# Mutating an antibody against the SATB2 CMP domain

Target, the CMP domain of human DNA-binding protein SATB2: GLMIPVFCVVEQLDGSLEYDNREEHAEFVLVRKDVLFSQLVETALLALGYSHSSAAQAQGIIKLGRWNPLPLSYVTDAPDATVADMLQDVYHVVTLKIQLQS

Starting antibody Fv, numbered sequentially along each chain: VH: EVQLVESGGGLVKPGGSLRLSCAASGFTIRYKFMHWVRQTPEKRLEWVATIIARPKGIYFPDSVKGRFTISRDNAKNSLYLQMNSLRAEDTAVYYCARISLLSKPENVDENYVWGQGTTVTVSS VL: DIVMTQTPLSLSVTPGQPASISCKSSQRPDDDRDNTLFNWYLQKPGQSPQLLIYYVSNRASGVPDRFSGSGSGTDFTLKISRVEAEDVGVYYCMQLVQLPFTFGGGTKVEIK

Predicted starting complex, target first:
């Protein structure tokens, strides 16, 4: 279809050593295939109901299987890459880890 | 038809260099997870390189790290493996491959593709 | 690294008879969401490896239903219910859950 399901885990980093901050909101988010990859984190957070300011400040990390996590900025520097371009081979095993800032 | 065709193999002395090429047709390699896998004379298969993106989405096993580099040219729809400081144990047939991680690929033939291979022999 | 151990190393089969190949991994090839990233390949004489089974038990396009994959944990099995002449070659298991990707040592299947 026109959507890719992306497994998202949202972590709150404020007060980072409290074990409460290890409570993760894990949920699949349907993302349009034509969304720019650079906008993936913000798009996912808005779909999960977070504020525009939180969504604009968050950082994302990609985890594939048991591979070492990779910051999204390391995956591509192409401004025209879409979510489909970047995730089409792997979305079943991708976890998008989103780190909220305070 | 989805196809990968390797070239650039040959006979080289230890310490030498070779550049392998892989031309793709039937799909575009831009943004795809692309790999090199080699098969030794003993028929053992070994993963050699993966490229997701540049410059940080590139991976190698310890046996070739620092000696091999992987790249792609989207305009030519081609993947490359630059092999330096070659050793006798690098002797193998080198395959390029698209190996996706999808559990339910719509088109398995496009997501799991291996080339025909190109032979590299490292010998005095 | 995940070590993949195949048995037997070779198998000579009368046409029409079943064959079974075992692959044991040193660690579970499972991710945190219960995906088992484990494939089987067949390399026919003179050809490159071809995908046979992906995610333990799913047949690739054009693979006959006489091939079946199964397993869980660290133990995986490929079965051929009735071996035919076209099934001759070397079979490899592969894990993709972590880098380095690793393969079994291969099982050569021949017709006797």

All structures and outcomes here are computed predictions, untested by experiment.

## Step 1: Heavy-chain Arg30Leu and Leu101Gly

Q: Do these mutations weaken or strengthen predicted binding?

A: Neither; it's steady, and the start remains the baseline. Position 30 loses its salt bridge to target Asp80. Position 101 loses a backbone hydrogen bond to target Asp89 and contact with Val90 and Val93. New contacts with target Trp67 and Asp77 may compensate.

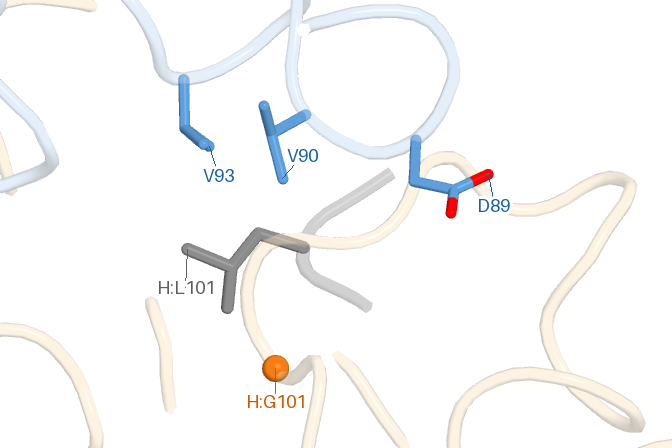
Heavy-chain Leu101Gly (old side chain gray, new orange) with target Asp89, Val90 and Val93 (blue). The close-ups each come from a single predicted structure, whose polar contacts are dashed; the description keeps to bonds found in a majority of the models.

## Step 2: Heavy-chain Ser103Arg

Q: What's the modelled effect on binding?

A: Neutral, so the baseline stands. Arginine leans against target His92 and keeps the hydrogen bond to it, which comes from the antibody's backbone and needs no particular side chain.

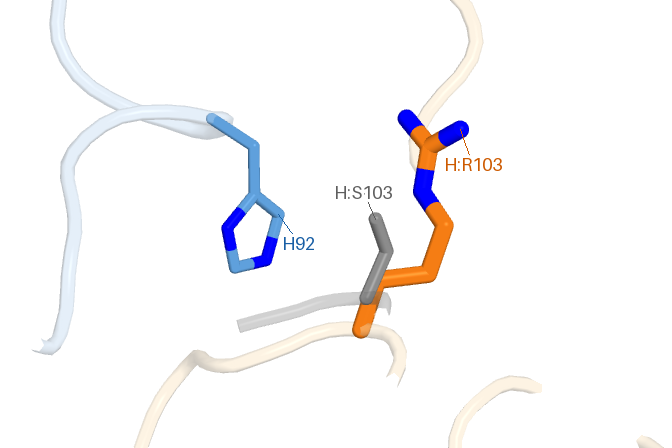
Heavy-chain Ser103Arg with target His92.

## Step 3: Heavy-chain Arg54Ser, Ser103Lys and Asn111His

Q: What would you expect these mutations to do to binding, if anything?

A: Probably strengthen it, by prediction, and this becomes the baseline. Where Arg54 only grazes target Tyr74, serine hydrogen-bonds to that residue's backbone and rests against Val75. Heavy-chain Lys103 and His111 hardly reach the target. A closer fit at 54 is plausible, but no mutation is tested alone.

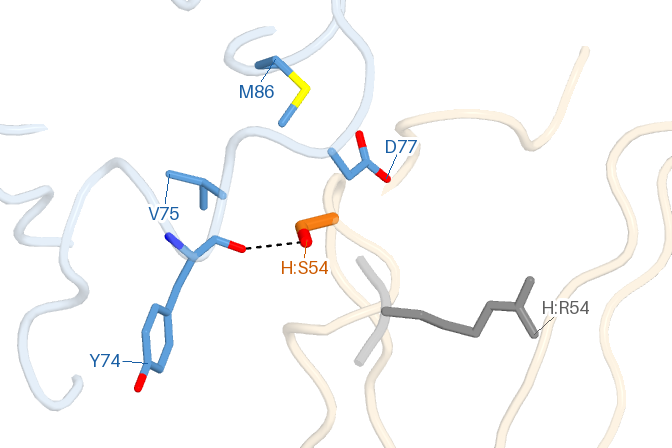
Heavy-chain Arg54Ser with target Tyr74 and Val75, the old antibody overlaid on the new pose.

## Step 4: Heavy-chain Ser54Thr, Lys103Ser and Lys104Asp

Q: Do these mutations help or hurt?

A: They hurt predicted binding slightly and are dropped. Thr54 trades contact with target Val75 for a hydrogen bond to Asp77. Heavy-chain Ser103 and Asp104 bond to target His92, while a backbone bond to Asp89 disappears. Extra hydrogen bonds need not pay, since polar groups give up water to form them.

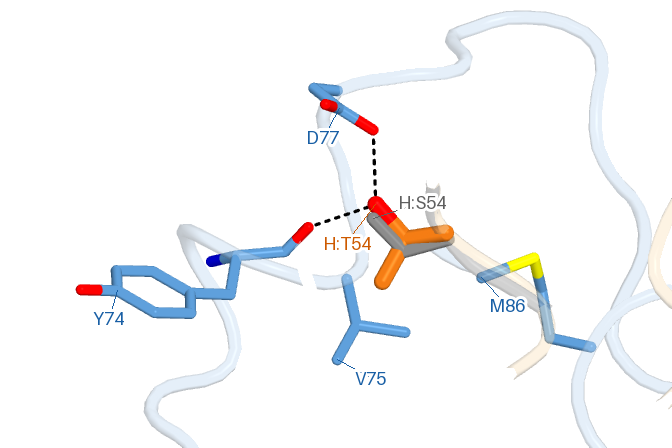
Heavy-chain Ser54Thr with target Tyr74, Val75 and Asp77.

## Step 5: Heavy-chain Tyr31Asn

Q: Would this be a step backward?

A: Yes, predicted binding worsens, so tyrosine stays. The smaller asparagine still meets target Asp85 and Met86 but misses Ala81, and heavy-chain Lys32 lets go of target Gln88. Which loss matters, if either, is unclear.

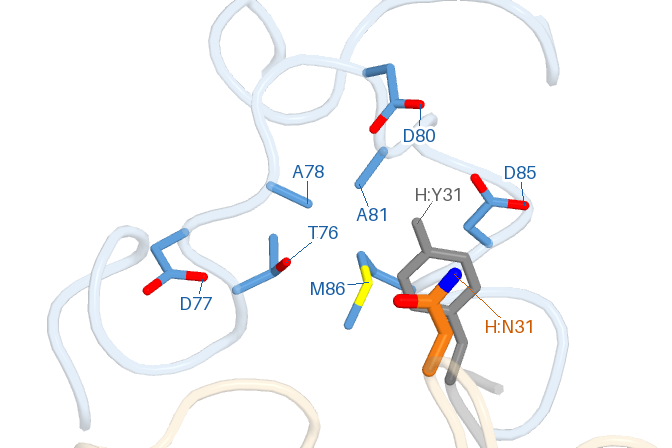
Heavy-chain Tyr31Asn with target Ala81, Asp85 and Met86.

## Step 6: Heavy-chain Phe33Tyr and light-chain Asn35Phe

Q: True or false: this variant no longer binds as well as the baseline.

A: True, it is predicted to bind less well and is set aside. Tyr33 brings a hydroxyl into largely hydrophobic surroundings and loses target Trp67. The bulky light-chain Phe35 loses asparagine's contact with target Val93. Either could be responsible.

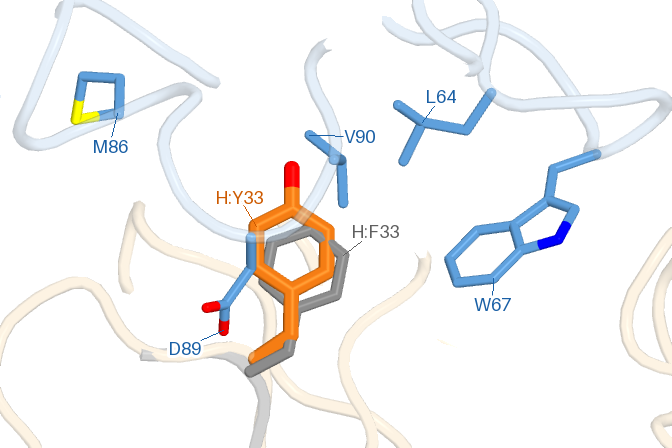
Heavy-chain Phe33Tyr with target Leu64, Trp67 and Val90.

## Step 7: Heavy-chain Tyr31Arg and Tyr59Val, light-chain Phe101Met

Q: Does this combination weaken or strengthen binding?

A: Neither; the prediction is steady, and the baseline holds. Arg31 keeps tyrosine's contacts and adds salt bridges to target Asp80 and Asp85. The other mutations each remove an aromatic ring from beside target Trp67, so gains and losses may cancel.

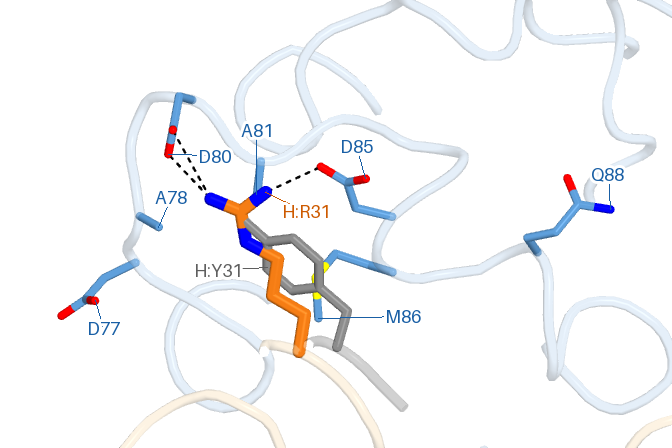
Heavy-chain Tyr31Arg with target Asp80 and Asp85.

## Step 8: Light-chain Arg33Leu

Q: What's the effect on predicted binding?

A: Neutral, and arginine stays. Leucine still touches target Phe7 but cannot replace the hydrogen bonds to the backbone of His92, Val93 and Val94, which suggests that those add little overall.

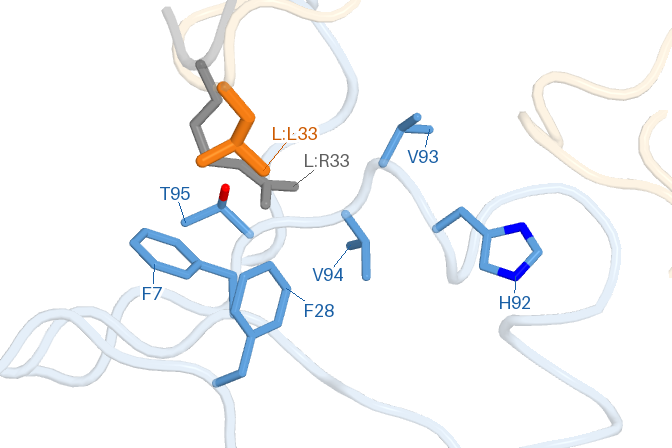
Light-chain Arg33Leu with target Phe7 and His92 through Val94.

## Step 9: Light-chain Asp32Gln

Q: What, if anything, would you expect this to do to binding strength?

A: Probably nothing, according to the model, so aspartate remains. Its salt bridge to target Lys63 becomes a hydrogen bond, and a neutral polar partner apparently suffices.

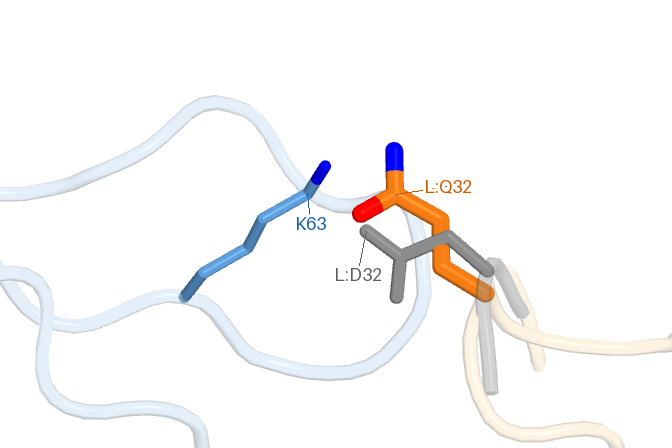
Light-chain Asp32Gln with target Lys63.

## Step 10: Heavy-chain Ile52Leu

Q: Does this mutation help or hurt?

A: It helps predicted binding and joins the baseline. Isoleucine only brushes target Trp67 and Leu70, whereas leucine settles against Trp67 and Val75. Neighbouring heavy-chain Ala53 gains backbone hydrogen bonds to target Val75 and Thr76. Moving the side chain's branch one carbon outward seems to fit this hydrophobic patch better.

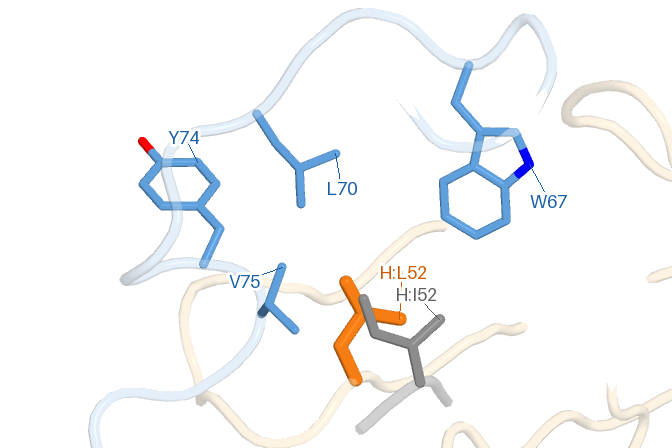
Heavy-chain Ile52Leu with target Trp67, Leu70 and Val75.

## Step 11: Light-chain Leu99Phe

Q: Would this set the antibody back?

A: Yes, modelled binding worsens, so leucine stays. Both side chains touch target Trp67, but with phenylalanine, heavy-chain Leu52 and Tyr59 lose that tryptophan while heavy-chain Phe33 and Leu101 gain it. The larger ring may disturb a fit shared by both chains.

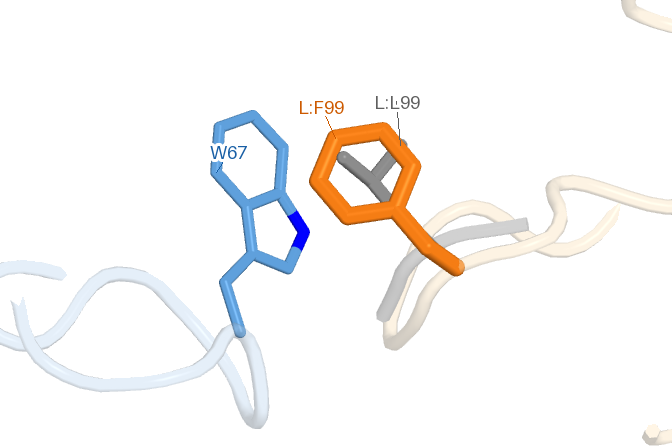
Light-chain Leu99Phe with target Trp67.

## Step 12: Heavy-chain Leu52Asn

Q: True or false: with this mutation, binding falls below the baseline's.

A: True, predicted binding is far worse, and leucine is retained. Asparagine hydrogen-bonds to the backbone of target Tyr74 but abandons Trp67 and Val75, and heavy-chain Ala53 loses its backbone bond to target Val75. Leucine and asparagine are similar in size, so polarity is the likely problem.

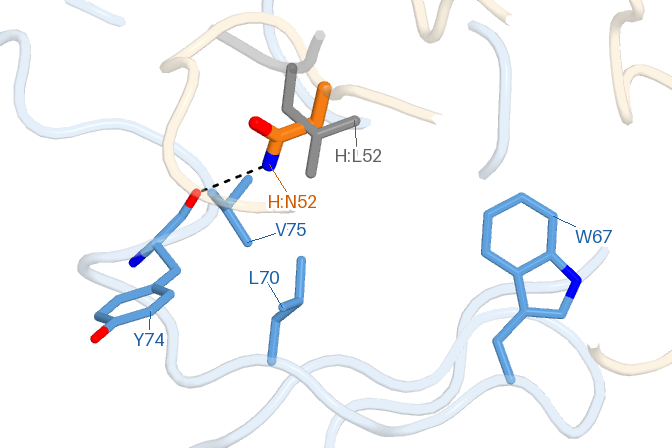
Heavy-chain Leu52Asn with target Trp67, Tyr74 and Val75.

## Step 13: Light-chain Arg33Ile

Q: Does this weaken or strengthen computed binding?

A: Neither; it's steady, leaving the baseline unchanged. Isoleucine keeps target Phe7 but loses Phe28 and the bonds to the backbone of His92 and Val94. As with leucine here, arginine's polar tip looks dispensable.

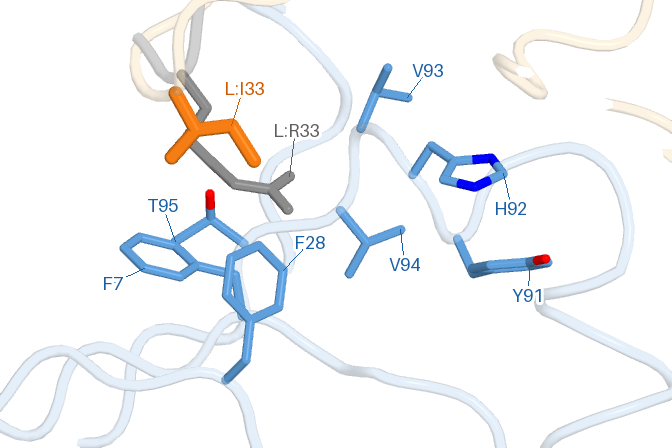
Light-chain Arg33Ile with target Phe7, Phe28, His92 and Val94.

## Step 14: Heavy-chain Ala53Ser and Leu102Ser

Q: What's the predicted effect on binding?

A: Positive, and both enter the baseline. Ser53 loses contact with target Met86 but adds a side-chain hydrogen bond to Thr76 and a backbone bond to Asp77. Heavy-chain Ser102 gives up target Tyr91 and now uses its hydroxyl to hold the Asp89 backbone. Either serine, or both, could supply the gain.

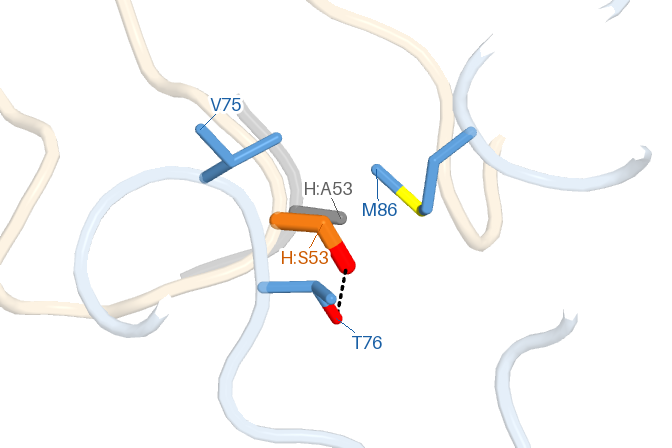
Heavy-chain Ala53Ser with target Val75, Thr76 and Met86.

## Step 15: Heavy-chain Tyr31Asp and Ser102Val, light-chain Val97Gln

Q: What would you expect this trio to do to binding?

A: Probably nothing; the prediction is level, so none is kept. Asp31 loses target Asp80 and Ala81 and sits near the like-charged Asp85. Heavy-chain Val102 and light-chain Gln97 make backbone bonds to target Asp89 and Arg66, respectively. The contacts don't explain why this combination is tolerated when heavy-chain Tyr31Asn is not.

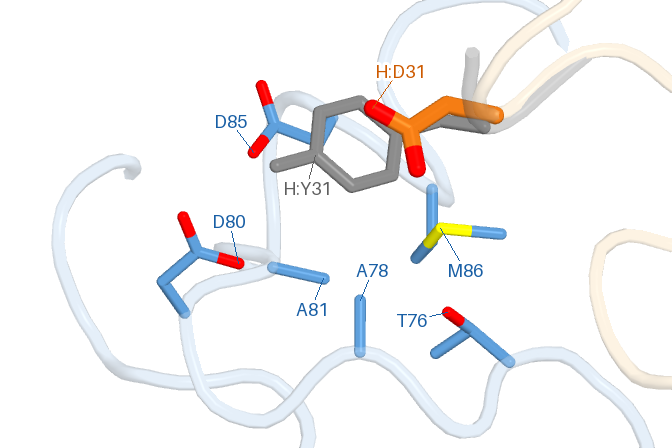
Heavy-chain Tyr31Asp with target Asp80, Ala81 and Asp85.

## The resulting design

The best design carries heavy-chain Ile52Leu, Ala53Ser, Arg54Ser, Leu102Ser, Ser103Lys and Asn111His. It is predicted to bind far better than the start, with a confidently modelled interface.

Its sequence: VH: EVQLVESGGGLVKPGGSLRLSCAASGFTIRYKFMHWVRQTPEKRLEWVATILSSPKGIYFPDSVKGRFTISRDNAKNSLYLQMNSLRAEDTAVYYCARISLSKKPENVDEHYVWGQGTTVTVSS VL: DIVMTQTPLSLSVTPGQPASISCKSSQRPDDDRDNTLFNWYLQKPGQSPQLLIYYVSNRASGVPDRFSGSGSGTDFTLKISRVEAEDVGVYYCMQLVQLPFTFGGGTKVEIK

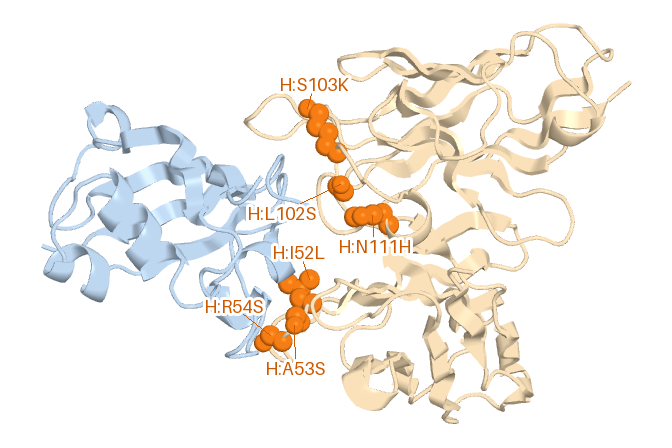
The final complex, with target pale blue, antibody pale orange and mutated side chains as orange spheres.

## What this target wants

Above all, the predictions favor a well-fitted hydrophobic surface against target Trp67 and Val75. Leucine outperforms isoleucine and especially asparagine at heavy-chain 52, and beats phenylalanine at light-chain 99.

They also favor small hydrogen-bonding residues at heavy-chain 53 and 54, along target Ser73 to Asp77, although that evidence comes from combined mutations. Heavy-chain Tyr31 covers target Ala81, Asp85 and Met86, while heavy-chain Arg98 and Ser102 hold target Asp89. Charge seems optional at light-chain 32 and 33.

The predictions argue against asparagine at heavy-chain 31 or 52, extra bulk at light-chain 99, and pairing heavy-chain Phe33Tyr with light-chain Asn35Phe.